Biochemist: The target is bacterial tRNA-acetylating toxin 3: MMFTDWHEAAIGKTHNRMNFDCGDADLNQFLQRHARQNHEKGTTKTYVALDNSDVTRIHGFYSVSPASLIYAQVPGAISKGLGRYDVPVFRLGRLAVDKSMQGQGLGAQLLLSAGKRCIQAALQVGGVALLIDAKNKQVCDWYKGFGAVPLNDQPLSLLLSFKTLYAALSASGRL

The starting nanobody, numbered sequentially along its chain, is: QVQLQESGGGLVQAGGSLRLSCAASGNLRSLGVMGWYRQAPGKEREFVAAIWGRGLTFYADSVKGRFTISRDNAKNTVYLQMNSLKPEDTAVYYCASIDPDYWGQGTQVTVSS

Folding the sequences together gives this model.
């Protein structure tokens, strides 16, 4: 059974960033020290999963920003039908779930939420996929399980096409 | 290219259970979303359940609490456990993958009253 007793919000001043621990020091530090400032500056947008009963408690987060890839980096399954120009994407720079909430499906729900947000933005400005830089093979395999495919030249950098995300959103009823 | 093969259909009395299987074979590079659809005679095909990644599952309202979708990545197989079956669940059940690019041939489920 999946944990669903949460809601999403943009990172804010009142959220308890200091008690969050996903088990990765760099991700913890980003949330604690950089996420809100970068969100306000517009360099990277961060969204948090908040507990419905304790709205300061962060269960997880993701961060997104626009990005561009050289056409040659993009696998044929995603570049098919596109002109030979740089490919607009959205970087999913970070996705993390607190240790206490891991293994309850929140990571997949945040991936879907990031996908929905970026697809909605792409309706206005373009974009065809999420770009994901996995830190290791285990994380890479996790994303591959959702249909992400590696860049032609970087095996730990993956694209999750909006076509796949649209299929998941449609199946979930969240379109 | 990918081939999907359903099995496990049959005739069952109302209140009974069946487990459908969908075995995927072929060039399996990016089977992220797998799902089940059904089509009763004279009706349009309708969504039943889907699984994305390792555990994000979705269900049509008409089957929530009675049907469970699951996935065995080692066997490249998706299952649909159907409990508390009703005559209105009678249909051909189809397995499908990403953006319904691949469809199985279907398996008949008949629930008698």
């Amino acid at each position: 059974m999946m944990f669903t007793d949460w809601h999403e919000a943009a990172i804010g001043k009142t959220h308890n960033r200091m008690n969050f621990d996903c088990g990765d020091a760099d991700l913890n530090q980003f949330l604690q020290r950089h996420a809100r400032q970068n969100h306000e500056k517009g360099t990277t947008k961060t969204y948090v999963a908040l507990d419905n009963s304790d709205v300061t408690r962060i269960h997880g987060f993701y961060s997104v920003s626009p990005a561009s890839l050289i056409y040659a980096q993009v696998p044929g399954a995603i570049s098919k039908g596109l002109g030979r120009y740089d490919v607009p994407v959205f970087r999913l720079g970070r996705l993390a779930v607190d240790k206490s909430m891991q293994g309850q499906g929140l990571g997949a729900q945040l991936l879907l939420s990031a996908g929905k947000r970026c697809i909605q933005a792409a309706l206005q400005v373009g974009g065809v996929a999420l770009l994901i830089d996995a830190k290791n093979k285990q994380v890479c395999d996790w994303y591959k399980g959702f249909g992400a495919v590696p860049l032609n030249d970087q095996p730990l950098s993956l694209l999750l096409s909006f076509k796949t995300l649209y299929a998941a959103l449609s199946a979930s009823g969240r379109l | 290219q990918v081939q999907l093969q359903e099995s496990g259909g049959g005739l069952v009395q109302a209140g009974g259970s069946l487990r459908l299987s969908c075995a995927a074979s072929g060039n399996l590079r990016s089977l992220g979303v797998m799902g089940w659809y059904r089509q009763a005679p004279g009706k349009e095909r309708e969504f039943v359940a889907a699984i994305w990644g390792r555990g994000l599952t979705f269900y049509a309202d008409s089957v929530k609490g009675r049907f469970t979708i699951s996935r065995d990545n080692a066997k490249n197989t998706v299952y649909l456990q159907m409990n508390s079956l009703k005559p209105e669940d009678t249909a051909v059940y189809y397995c499908a993958s990403i953006d319904p690019d691949y469809w199985g041939q279907g398996t008949q489920v008949t629930v008698s009253s």

Structural biologist: All structures and effects on binding here are computed, and none has been tested experimentally.

Biochemist: The first step is V33A in the binder's CDR1, where valine packs against target A168. Does the variant retain, exceed or fall short of the starting design's binding?

Structural biologist: It falls far short in the prediction, with no reliable bound arrangement. Alanine is probably too small to fill the space against that helix. The starting design remains our template.

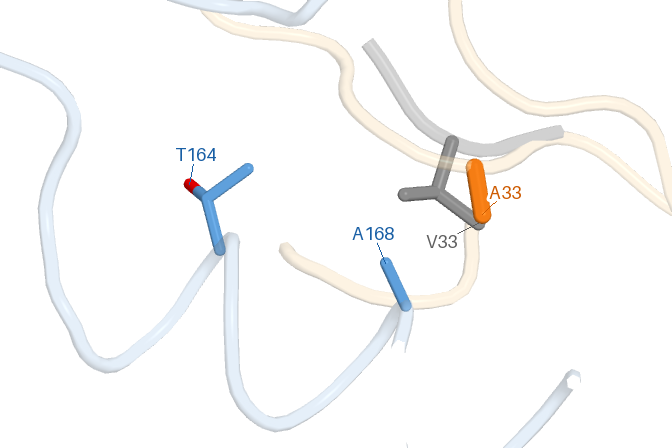
Binder swap V33A near target T164 and A168, with the old side chain gray, the new one orange and target residues blue. Dashes in these pictures mark polar contacts in a single prediction; only those that persist from model to model count as bonds in the text.

Biochemist: Binder W52, in CDR2, contacts target L111, L112, F146, L165 and A168 and hydrogen-bonds to the F146 backbone. Binder D101, in CDR3, forms a salt bridge with target K163. With W52L and D101T, would binding suffer?

Structural biologist: Yes, predicted binding suffers badly, and no convincing complex emerges. Leucine lacks tryptophan's broad ring and hydrogen-bond donor, while threonine lacks the charge. Either loss could matter.

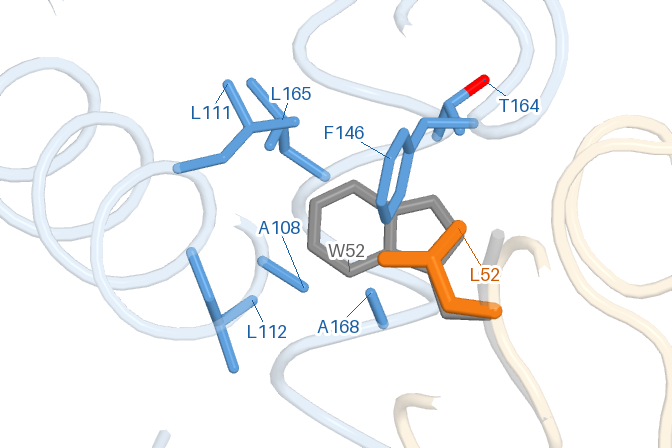
W52L overlaid on the earlier pose, near target L111, L112, F146, L165 and A168.

Biochemist: Binder R54, in CDR2, only grazes target W142 and F146. Can R54P be regarded as beneficial?

Structural biologist: Yes, it is predicted to be beneficial, and it joins the template. Proline rests against F146. Its compact, nonpolar ring probably suits that aromatic surface, and it may also stiffen the loop.

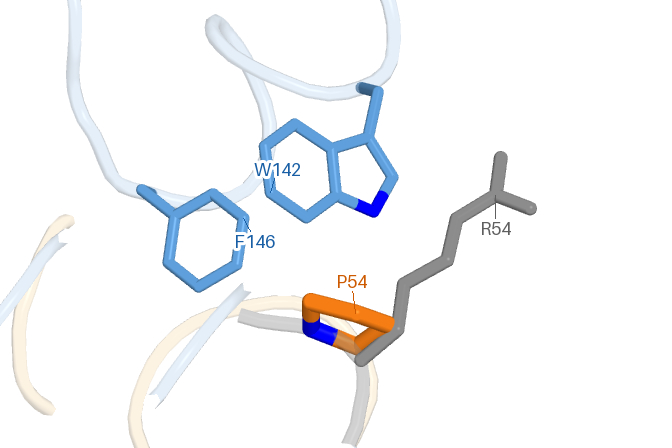
R54P beside target W142 and F146.

Biochemist: Binder V33 now touches target A167 and A168, and binder L56, in CDR2, touches target A108. Any binding penalty from V33L with L56M?

Structural biologist: None; the models show a bonus, so both enter the template. L33 keeps only A167, and binder D99 loses a hydrogen bond to the target's T164 backbone. But M56 reaches target M2, A108, Q109 and L112. Its long, flexible chain may explain the gain, though the swaps aren't separated.

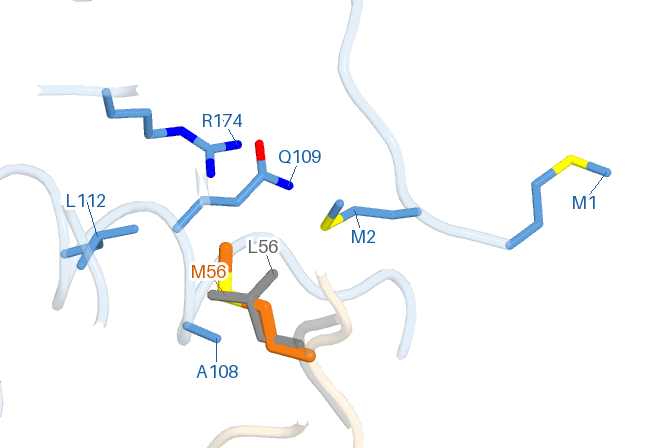
L56M near target M2, A108, Q109 and L112.

Biochemist: Binder L33 rests on target A167, while binder P100, in CDR3, has no lasting contact. How does L33V with P100Y compare with the template?

Structural biologist: It exceeds the template's predicted binding and replaces it. The restored valine covers A167 and A168, and Y100 brushes target S161, K163 and T164. Binder D99 loses a hydrogen bond to S161, and D101 its salt bridge to K163, so that bridge seems dispensable. Valine's fit or tyrosine's reach could be responsible.

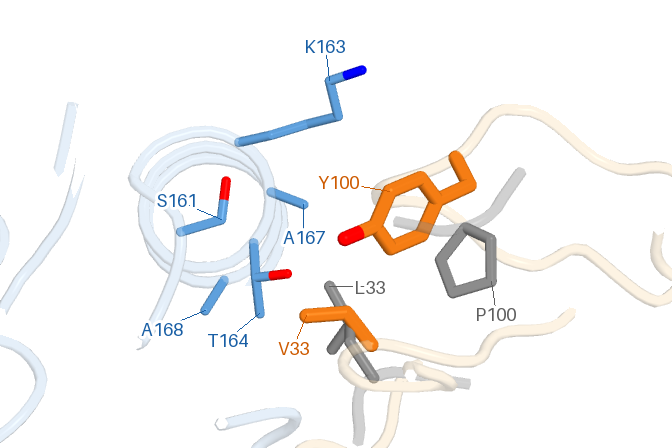
L33V and P100Y near target S161, K163, T164, A167 and A168.

Biochemist: Binder V33 sits on target A167 and A168, and binder F58, in CDR2, on target A171 and S172. Would V33E with F58Q hurt binding?

Structural biologist: Yes, severely in the prediction, which finds no dependable pose. Both swaps put polar groups against an alanine-rich helix face, and burying glutamate's charge could be especially costly.

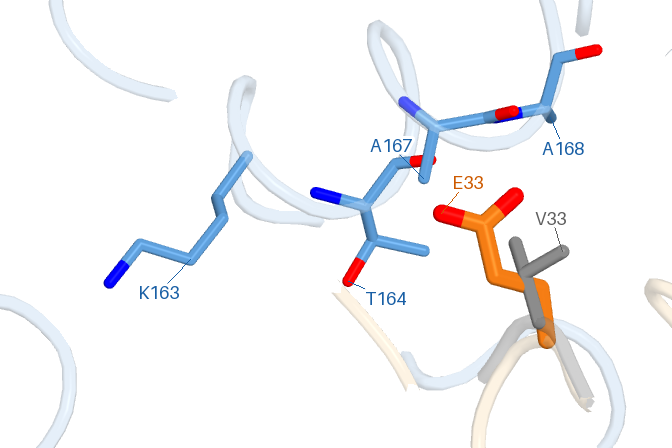
V33E overlaid on the earlier pose, near target A167 and A168.

Biochemist: Binder P54 lies against target F146, and binder F58 against target A171 and S172. Are P54I and F58L beneficial together?

Structural biologist: No, they are predicted to be highly detrimental, leaving the placement unresolved. Being hydrophobic evidently isn't enough. Proline's backbone constraint, phenylalanine's flat ring or both may be needed.

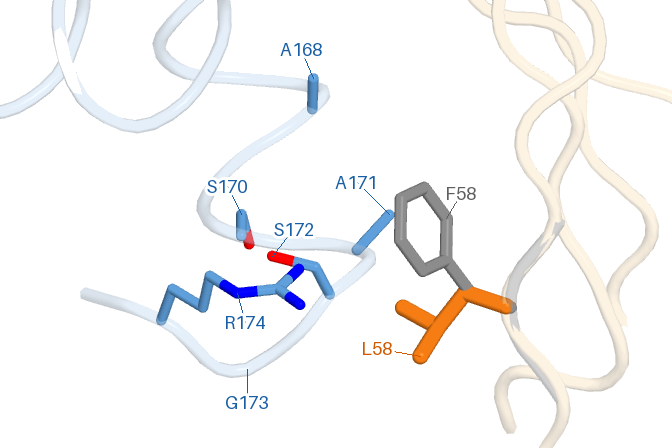
F58L overlaid on the earlier pose, near target A168, A171 and S172.

Biochemist: Take binder F58 again, on target A171 and S172, plus binder D99, which packs against and hydrogen-bonds to target T164. Any penalty from F58M with D99Y?

Structural biologist: Yes, a heavy predicted penalty, with no trustworthy complex. Methionine gives up the ring, and tyrosine replaces a small hydrogen-bond acceptor with something much bulkier. I can't divide the blame.

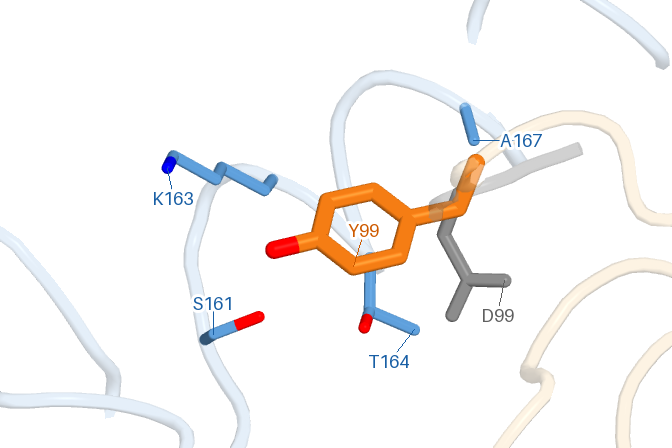
D99Y near target S161, K163, T164 and A167.

Biochemist: Binder A50, in CDR2, makes only glancing contact with target A171. Does A50T retain, exceed or fall short of the template's binding?

Structural biologist: It is predicted to fall short. Threonine packs against A171, but binder I98 loses its contact with target A167. The extra bulk may hold the helix away from CDR3.

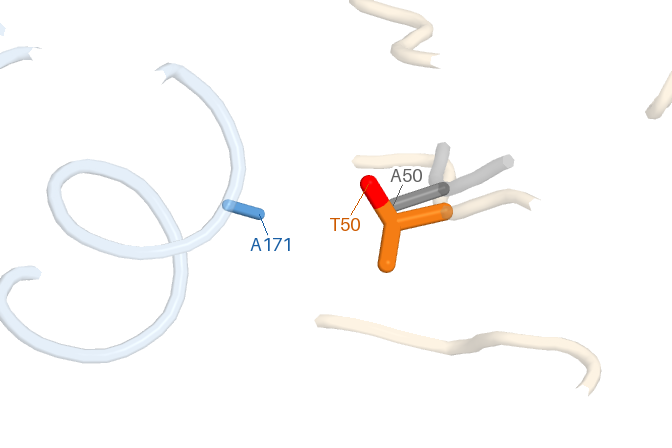
A50T beside target A171.

Biochemist: Binder G32, in CDR1, skims target F146, G147 and T164, while binder P54 rests on F146. If G32H and P54F were made, would binding suffer?

Structural biologist: Yes, modelled binding drops sharply, and the nanobody shifts. H32 presses on G147 and T164, F54 meets target G145 instead of F146, and binder D99 stops packing on T164. The larger rings probably don't fit the earlier arrangement.

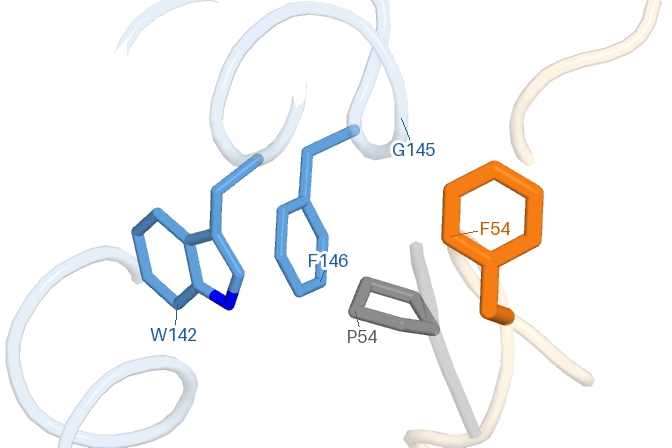
P54F near target W142, G145 and F146.

Biochemist: Binder G32 skims that same patch, and binder G53, in CDR2, lightly touches target G145 and F146. Can G32S with G53A be considered beneficial?

Structural biologist: No, the pair is predicted to be inconsequential, so the template stands. Serine's contacts stay light. A53 packs on F146, but binder P54 loses that contact and binder M56 loses target Q109. Gains and losses may cancel.

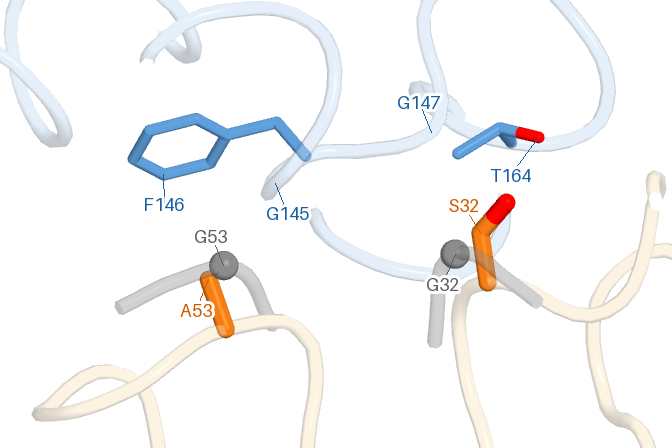
G32S and G53A near target G145, F146, G147 and T164.

Biochemist: Binder V33 covers target A167 and A168, and binder Y100 brushes target S161, K163 and T164. Any penalty from V33I with Y100V?

Structural biologist: Yes, a predicted penalty. Isoleucine keeps both alanines, but V100 makes no steady contact, and binder I98 comes away from A167. Crowding at 33 or lost reach at 100 could explain it.

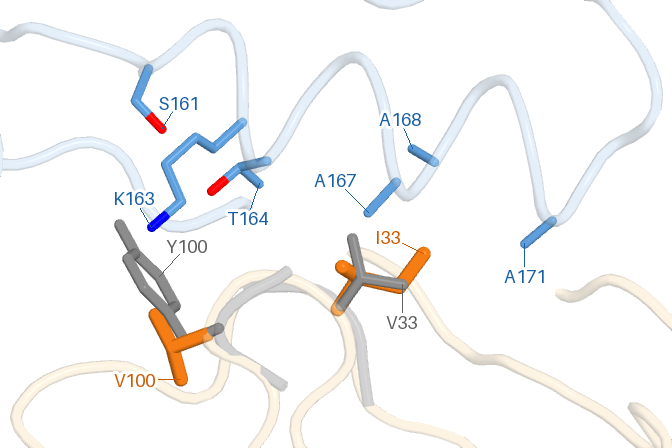
V33I and Y100V near target S161, K163, T164, A167 and A168.

Biochemist: Now Y100W alone, replacing the binder tyrosine that brushes target S161, K163 and T164. How does it compare with the template?

Structural biologist: It retains about the same predicted binding, and the template keeps tyrosine. Tryptophan packs more firmly on S161 and K163 without a clear benefit, so either aromatic ring seems acceptable here.

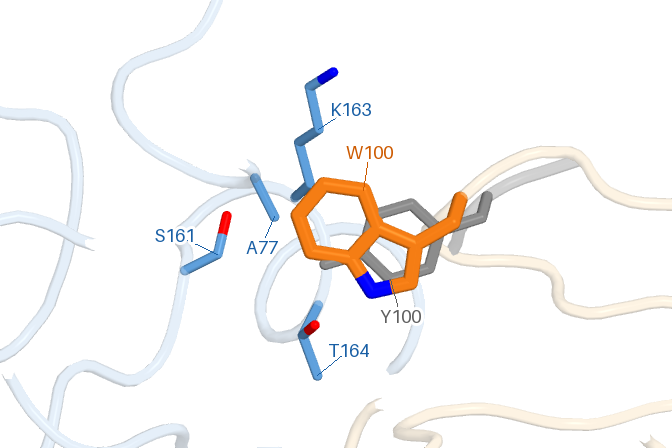
Y100W near target S161, K163 and T164.

Biochemist: Binder D99 packs against target T164 and hydrogen-bonds to it. Would binding suffer with D99V?

Structural biologist: Yes, it is expected to suffer. Valine contacts target K163 and T164 but cannot make the side-chain hydrogen bond, which suggests nonpolar packing is a poor substitute here.

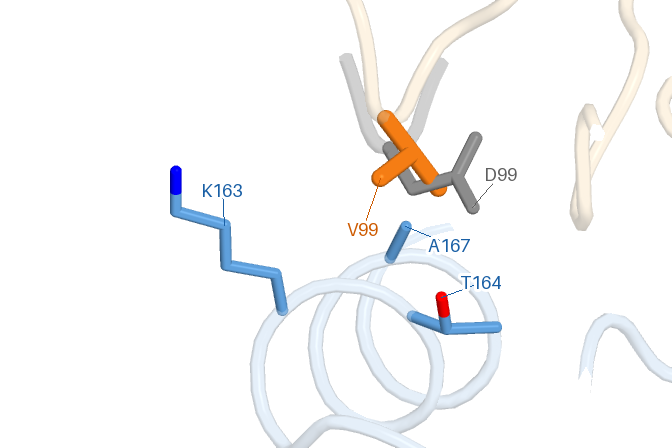
D99V near target K163, T164 and A167.

Biochemist: Binder S30, in CDR1, grazes target G147 and V149, and binder F58 lies on target A171 and S172. Is S30D with F58H beneficial?

Structural biologist: No, it is detrimental in the models. D30 grazes only V149. H58 keeps both contacts and adds a hydrogen bond to the A171 backbone, while binder R29 gains target K144. These contacts don't explain the decline, though shedding water from the more polar side chains may be costly.

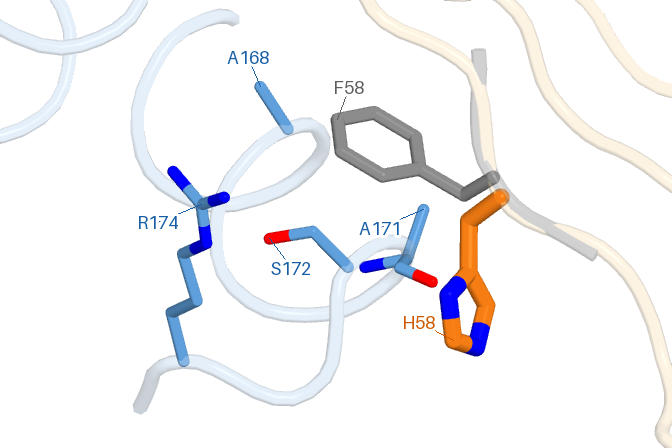
F58H near target A168, A171 and S172.

Biochemist: Binder G32 lightly touches target F146, G147 and T164. Any binding penalty from G32V?

Structural biologist: Yes, a penalty is predicted. Valine packs against those residues and binder F58 gains target L112, but binder D99 loses its packing on T164. That loss also accompanies the histidine variant, so bulk at 32 may displace D99.

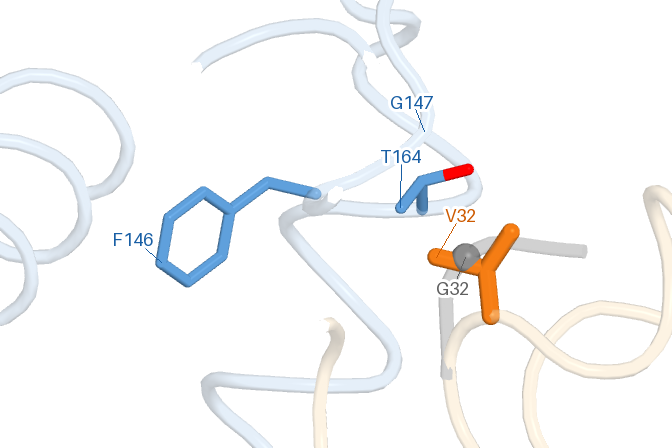
G32V near target F146, G147 and T164.

Biochemist: Which design comes out best overall?

Structural biologist: The template from the fifth step, carrying R54P, L56M and P100Y. It has a confidently modelled interface and far better predicted binding than the start: QVQLQESGGGLVQAGGSLRLSCAASGNLRSLGVMGWYRQAPGKEREFVAAIWGPGMTFYADSVKGRFTISRDNAKNTVYLQMNSLKPEDTAVYYCASIDYDYWGQGTQVTVSS

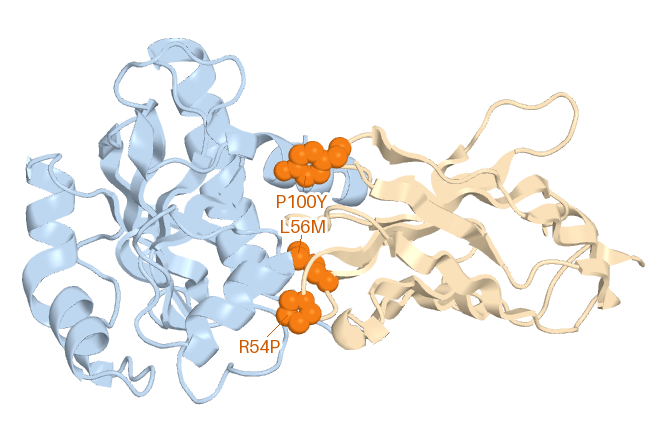
The final complex, with the target pale blue, the binder pale orange and side chains that differ from the start as orange spheres.

Biochemist: What does this target want from a binder?

Structural biologist: The predictions favor a close, largely nonpolar fit. Binder W52 spans target L111, L112, F146, L165 and A168 and hydrogen-bonds to the F146 backbone. Beside it, compact P54 meets F146, and flexible M56 reaches A108, Q109 and L112. Along the target's alanine-rich helix, binder V33 covers A167 and A168, I98 touches A167, and aromatic F58 covers A171 and S172. Binder D99 supplies a hydrogen bond to target T164, and tyrosine or tryptophan suits position 100.

They disfavor shrinking binder V33 to alanine, adding bulk at 32 or 50, and making 99 nonpolar. Replacing W52, P54 or F58, or putting a charge at 33, also looks risky, though that evidence comes only from paired swaps. Extra contacts alone are a poor guide, since they often come at a neighbor's expense.